A methionine on an exposed strand lay at the heart of this site, offering a partner both its backbone and its oily side chain. It belonged to the target, acyl-coenzyme A thioesterase THEM4 from Nitrospirota. Every structure and outcome here was computed, not measured.

Target sequence: MQLRDNQRCYVCGKKNPHGLAVDFVISSETRSIRATFIPSDRHQGYEGIVHGGILSSLLDEAMAKLAFTLGIPAVTAEMTVKFKTPASPGDELTLSGRLIHETHRLIQAEAKIERGPVTIAEAKGKLLRMQS

Starting minibinder, 79 residues: GLSLEEQRENAERQARLMLSMAREYGLFDAEDPEAYRNVTAEVRFEDGEWAAVFRPRPSRKARRELERDFDEEAAEIVQ

Structure prediction before any mutation:
Amino acid sequence: MQLRDNQRCYVCGKKNPHGLAVDFVISSETRSIRATFIPSDRHQGYEGIVHGGILSSLLDEAMAKLAFTLGIPAVTAEMTVKFKTPASPGDELTLSGRLIHETHRLIQAEAKIERGPVTIAEAKGKLLRMQS
Amino acid sequence: GLSLEEQRENAERQARLMLSMAREYGLFDAEDPEAYRNVTAEVRFEDGEWAAVFRPRPSRKARRELERDFDEEAAEIVQ
Repeated sequence: MQLRDNQRCYVCGKKNPHGLAVDFVISSETRSIRATFIPSDRHQGYEGIVHGGILSSLLDEAMAKLAFTLGIPAVTAEMTVKFKTPASPGDELTLSGRLIHETHRLIQAEAKIERGPVTIAEAKGKLLRMQS
Repeated sequence: GLSLEEQRENAERQARLMLSMAREYGLFDAEDPEAYRNVTAEVRFEDGEWAAVFRPRPSRKARRELERDFDEEAAEIVQ
């Protein structure tokens, strides 16, 4: 079975009207992904603080999208997230990720969200490669 | 910064929020809602910090495309 992009992905899907509509830039040479995102008031958990689910969604999609775009269909087996510093609506967040290690079955990736020099959150992902 | 206890409480809170969003918006597998019900989250102390750990279970359709059983593979790599 081949994974299909129905463009309803919450993070980057163009057909999801409630989504984040993030545009990713991917480099096959460095096997990395990057985007910017400016959260609005609707992305709050507590007043003035961006919801951790939004941050986690960005991190997960960066790693999954990178793998998929590089021709490595995979499913997430584990994602570990460290939440370092709160982000606020209006912050210009930089999301980045890269593939670290790849065998025929396992892909290890990492991603992070930064506000300038400050790390907001970081993740490590372990993904299992699919066939076909 | 946050004390270690505050970090743990924050990680727990963020894990619950992520699970709620995954179930509502299909973050791990939009084609199979059953995958969302099997997503687990926990907190783990790692390298001096508390972290949220998410373990989604992929759809039945996606699992059939793996060379080996997903549960066996996941157990091997999350050690």

The binder's second strand paired with target Met79 and Val81, its first helix lay across target Gly52 to Ser56, and its third helix reached target Leu128. Each step modified the incumbent, the best design so far. Residues below are the binder's unless assigned to the target.

## Step 1

We began with R13Y+P56M+E65V+V78S; relative to the incumbent, predicted binding deteriorated. Tyr13 still touched target Tyr46, and Met56 added a backbone hydrogen bond to target Ala77. But loop position 65 released target Met130 and Gln131, position 78 left target Glu78, and the binder shifted. Those losses probably outweighed the longer strand pairing.

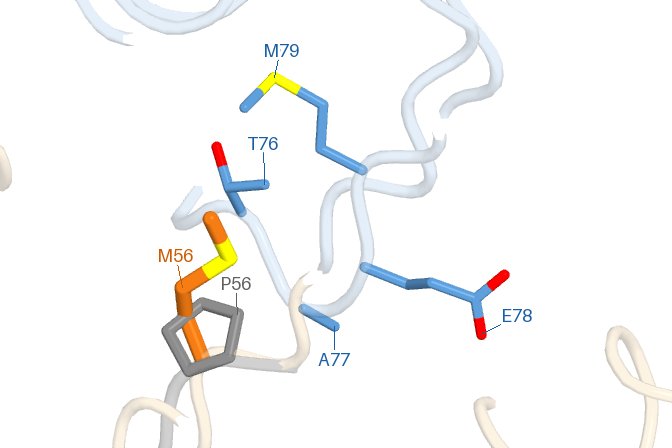
P56M beside target Thr76 to Met79, with the old side chain gray, the new one orange and target residues blue. Dashes in these pictures mark polar contacts in a single prediction; the text goes by what most predictions agree on, which may be fewer bonds.

## Step 2

The call for M18L+D32S+A51V+E67L was that predicted binding was sharply down. On the first helix, Met18 had covered target Gly53 and Ser56; the shorter, branched leucine kept only the serine. Val51 added target Thr80, but position 67 lost target Gln131 and the binder moved.

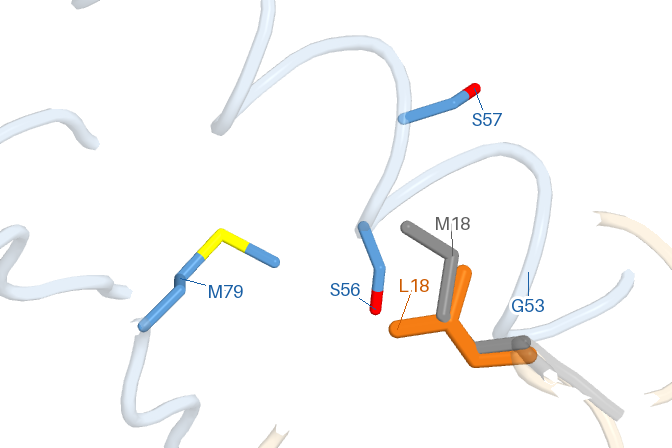
M18L with target Gly53, Ser56, Ser57 and Met79.

## Step 3

Here N10E+Q14L+R55E+E65D greatly lowered predicted binding, and the binder could not be placed reliably. Gln14 had hydrogen-bonded to the backbone of target Gly52, which a leucine side chain cannot do. Arg55 had formed a salt bridge with target Glu78, so reversing its charge may have introduced repulsion.

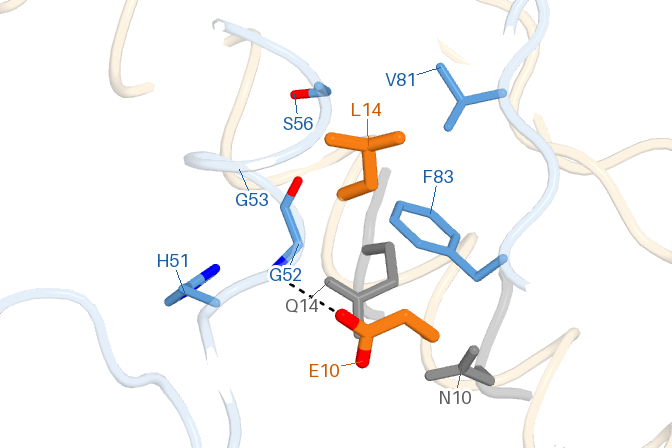
N10E+Q14L near target Gly52 and Phe83.

## Step 4

Modeling suggested that, upon Q14L+V78W, the binder lost much of its affinity. Leu14 traded the hydrogen bond to target Gly52 for packing against target Ser56 and Val81, while Trp78 reached target Ala77 and Leu128. The binder shifted, and Met21 left target His51 and Gly53, suggesting a poorly seated first helix.

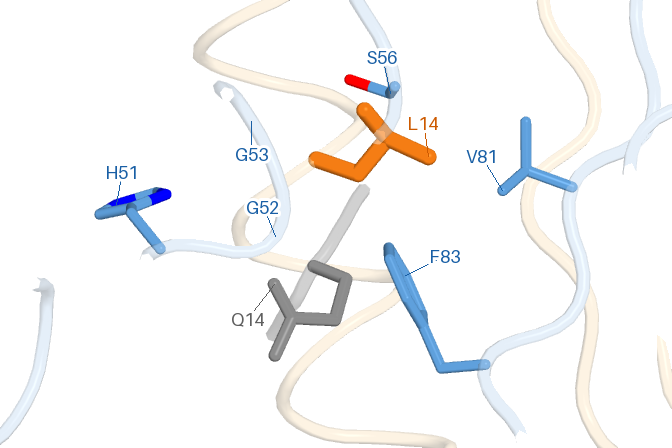
Q14L with target Gly52, Ser56, Val81 and Phe83.

## Step 5

The Q14N+A30P+E31G+V78F variant was predicted to be a better binder than the incumbent. Asn14 lost the hydrogen bond but rested against target Gly52 and Phe83. On the third helix, Phe78 exchanged valine's contact with charged target Glu78 for target Ala77 and Leu128, plausibly better company for a nonpolar ring. Pro30 and Gly31 only grazed target Arg4. Elsewhere, Asp69 and Asp71 engaged target Arg105. No substitution could claim sole credit, and all four were carried forward.

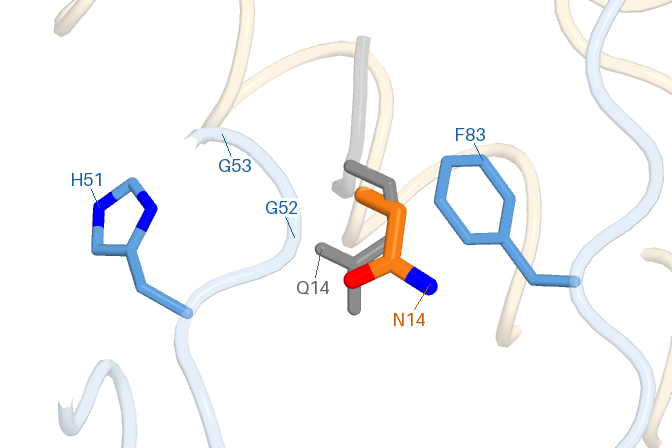
Q14N with target His51, Gly52, Gly53 and Phe83.

## Step 6

Next came N14S+A52P; against the new incumbent, predicted binding deteriorated badly. The smaller Ser14 lost target Gly52, and Ala51 left target Lys82. Pro52 kept a backbone bond to target Val81 and even added packing, but proline lacks an amide hydrogen and may have strained the paired strand.

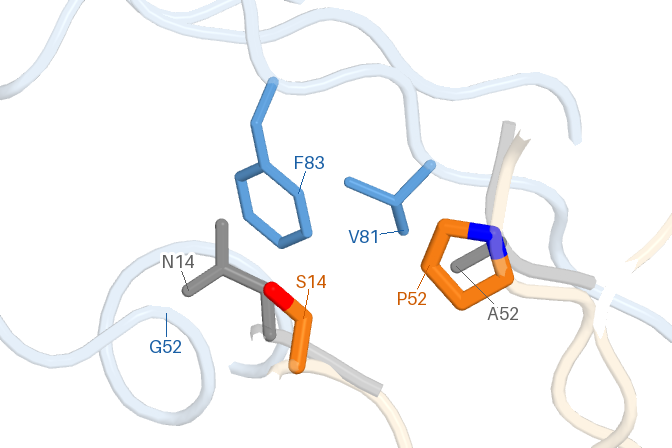
N14S+A52P beside target Gly52, Val81 and Phe83.

## Step 7

For M18R+D71N, the computed call was that binding was far down. Arg18 looked well connected, hydrogen-bonding to target Ser56 and Ser57 and pairing with target Asp60. Yet stripping water from a charge is costly, perhaps more than those bonds repaid. Asn71 also gave up the salt bridge to target Arg105, and Phe28 lost target Thr76 and Met79.

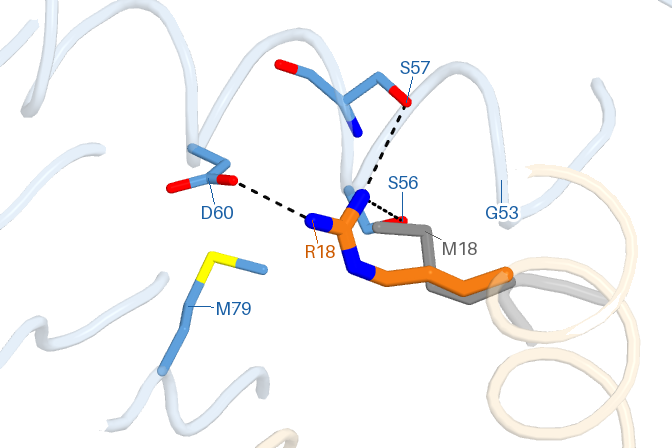
M18R with target Ser56, Ser57, Asp60 and Met79.

## Step 8

Here A52Q+F54E lowered expected binding steeply, leaving no trustworthy model of the complex. Both positions had paired with the target's strand, and Phe54 had covered target Met79 and Val81. A charged glutamate was probably ill suited to that oily patch.

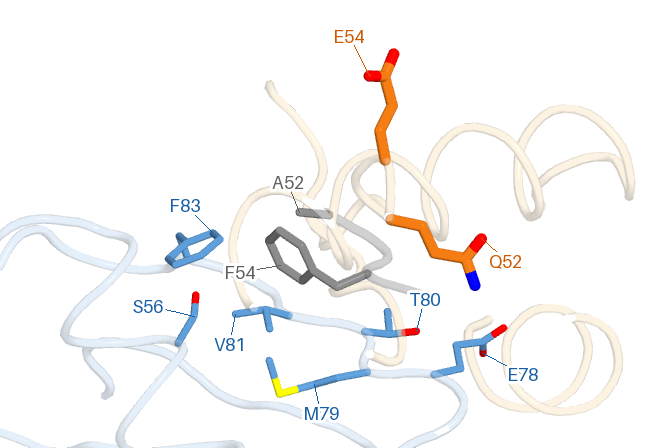
A52Q+F54E, overlaid on the earlier design's pose, near target Met79 and Val81.

## Step 9

Modeling indicated that, with M18I+F78V, the binder lost considerable affinity. Ile18 retained methionine's partners, target Gly53 and Ser56, whereas the restored Val78 no longer reached target Ala77 and Leu128. That hinted that the ring mattered, although isoleucine, branched close to the backbone, might also have disturbed the helix.

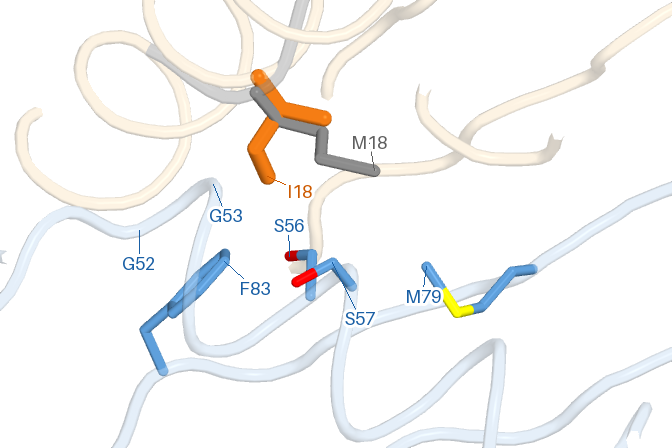
M18I near target Gly53, Ser56 and Met79.

## Step 10

The D69Q+F70Y variant was predicted to bind about as well as the incumbent, which stayed. In this loop, Gln69 lost target Gln131 but kept its bond to target Arg105, made through the binder's backbone and so perhaps tolerant of a new side chain. Tyr70 merely brushed that arginine.

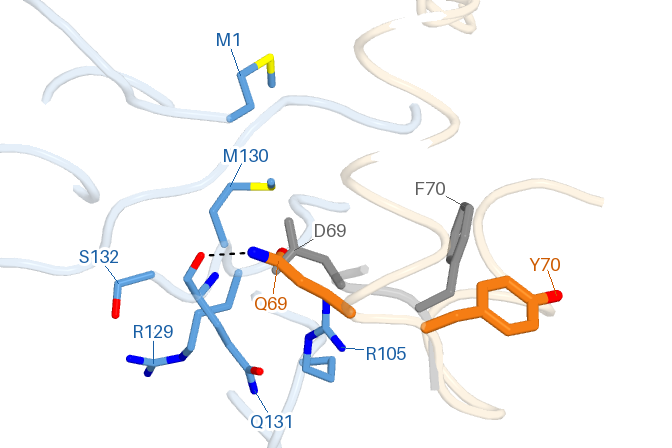
D69Q+F70Y near target Arg105, Met130 and Gln131.

## Step 11

Then came F28D+Y36N; relative to the incumbent, predicted binding deteriorated greatly. Phe28 had lain against target Asp60, Thr76 and Met79, and Tyr36 against target Met1 and Val75. Neither small polar replacement held a lasting contact. The loop probably missed its aromatic bulk, and target Asp60 may have repelled Asp28.

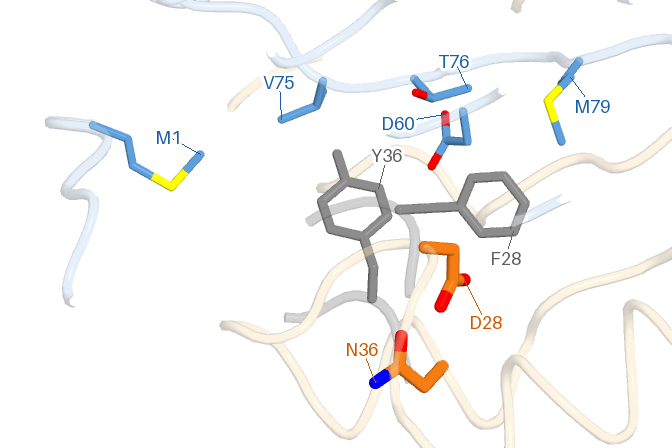
F28D+Y36N with target Met1, Asp60, Val75, Thr76 and Met79.

## Step 12

The call on Y25S+Y36W+E49P+R55Y put predicted binding far lower. Ser25 lost target Tyr10, Pro49 surrendered salt bridges to target Lys82 and Lys84, and Tyr55 lost the one to target Glu78. As the binder shifted, Trp36 took over target Asp60 and Thr76 from Phe28, apparently without making up the losses.

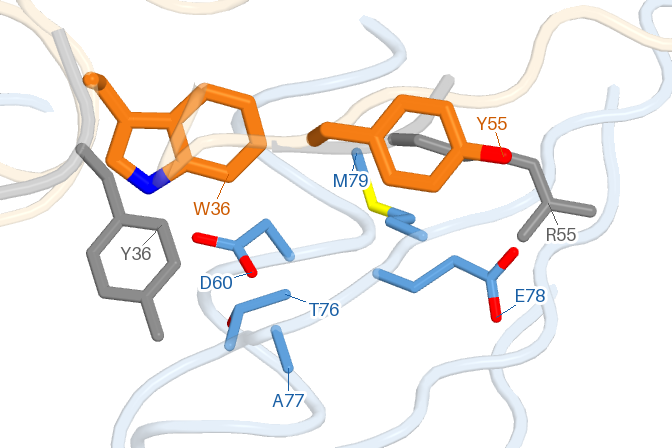
Y36W+R55Y near target Asp60, Thr76 and Glu78, with the old binder overlaid on the new pose.

## Step 13

Here M18L+F28L cut predicted binding severely. Leu18 again missed target Gly53, and Leu28 kept target Asp60 but lost target Thr76 and Met79. Both positions remained hydrophobic, so reach and shape seemed to matter too.

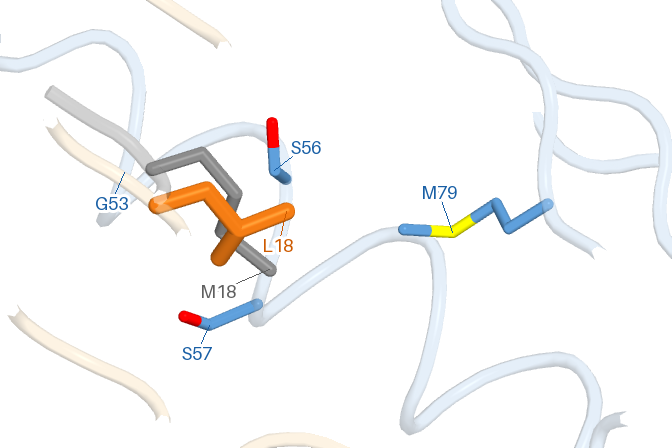
M18L beside target Gly53, Ser56, Ser57 and Met79.

## Step 14

Modeling suggested that, upon M18F+E46K+D47E+E73K, the binder lost affinity. Phe18 added target Ser57 and Met79, but Phe28 lost that methionine, as though the rings competed. Glu47 gained a salt bridge to target Lys82, while position 73 and Asp71 let go of target Arg105, possibly because Lys73 repelled it.

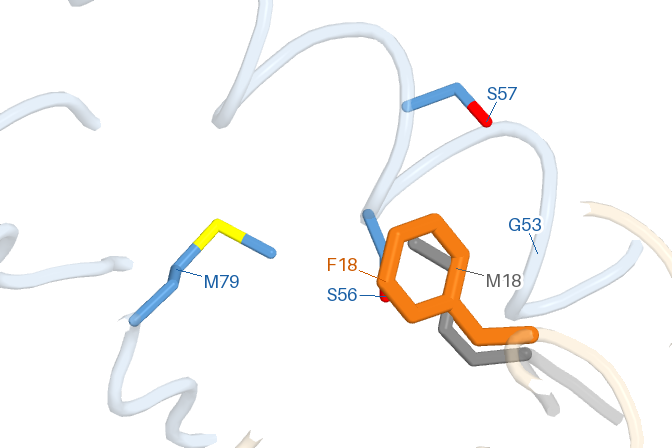
M18F with target Gly53, Ser56, Ser57 and Met79.

## Step 15

The L27Y+E49K+A51S+E65M variant was predicted to be a much worse binder than the incumbent, and no dependable placement emerged. Lys49 put a positive charge where glutamate had paired with target Lys82 and Lys84, a likely penalty. Tyr27 might also have crowded target Tyr10, where leucine had fitted.

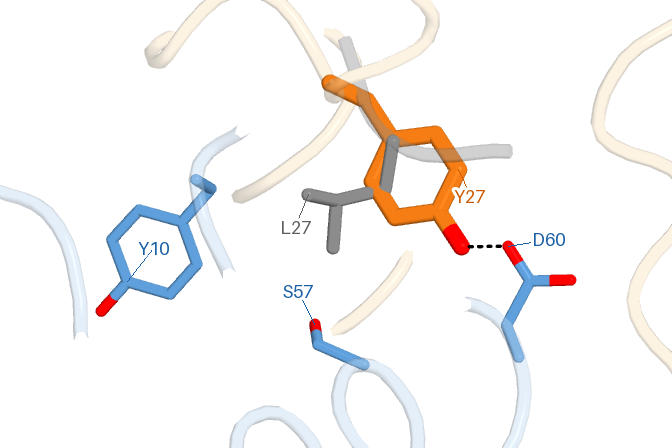
L27Y near target Tyr10, Ser57 and Asp60.

## Step 16

We turned to A11L+L27G+E49R+D71N; predicted binding deteriorated drastically. With the complex again uncertain, only the old contacts offered clues. Gly27 had no side chain to offer target Tyr10, Arg49 reversed the charge facing the target's lysines, and Asn71 removed a charged partner of target Arg105.

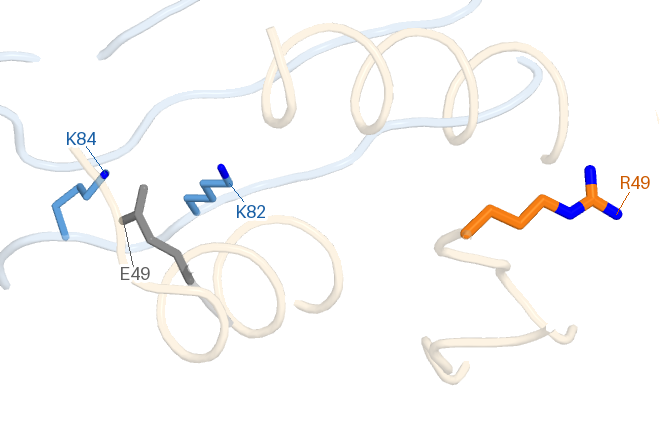
E49R, overlaid on the earlier design's pose, beside target Lys82 and Lys84.

## Step 17

The call for D29S+L66F was that predicted binding was up. Loop residue Leu66 had only skimmed target Met130; the larger Phe66 settled against target Met1, and aromatic rings generally suit methionine. Glu73 gained a salt bridge to target Arg105. Position 29 made no lasting contact before or after, though an indirect contribution remained possible. Both substitutions were kept.

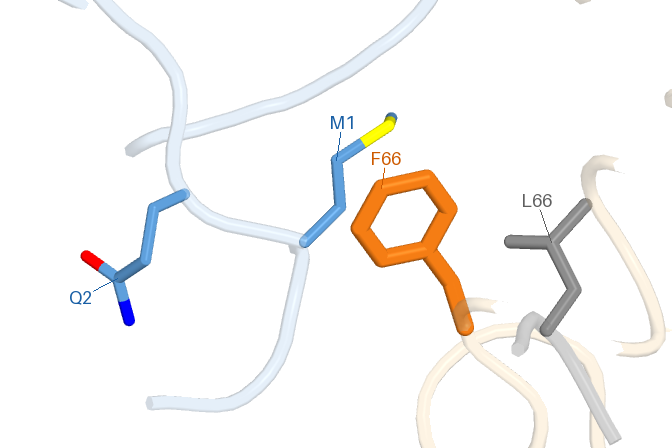
L66F near target Met1 and Gln2, with the old binder overlaid on the new pose.

## The design and its lessons

The best design overall carried Q14N+D29S+A30P+E31G+L66F+V78F. It was predicted to bind far better than the start, with a confidently modeled interface.

Final sequence: GLSLEEQRENAERNARLMLSMAREYGLFSPGDPEAYRNVTAEVRFEDGEWAAVFRPRPSRKARREFERDFDEEAAEIFQ

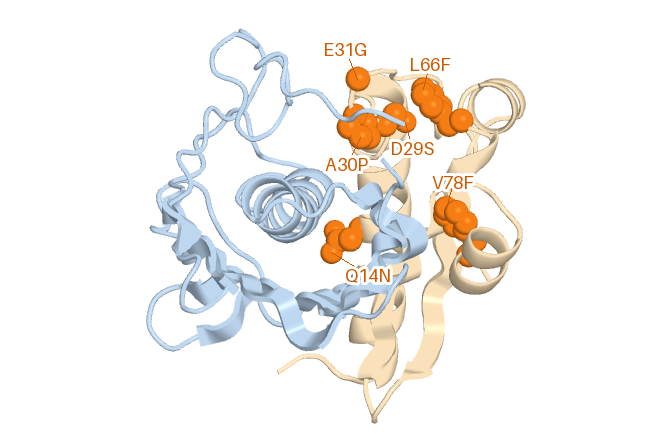
The final complex, with the target pale blue, the binder pale orange and side chains differing from the start as orange spheres.

Because substitutions always came in groups, the lessons for single positions remained inferences. The predictions favored a strand paired through Ala52 and Phe54, with the ring covering target Met79 and Val81. Alongside it they favored a polar amide at 14, a flexible methionine at 18, and Met21, Tyr25 and Leu27 gathered around target Tyr10. Aromatic side chains appeared to suit position 28 against target Thr76 and Met79, 36 against target Val75, 66 against target Met1, and 78 against target Ala77 and Leu128.

They also favored complementary charges: Glu49 for target Lys82 and Lys84, Arg55 for target Glu78, and Asp71 and Glu73 for target Arg105. They disfavored designs that removed or reversed those charges, put proline at 52 or an acid at 54, placed leucine or serine at 14, shrank Phe28 or Phe78, or replaced Met18, even with a residue that touched more of the target.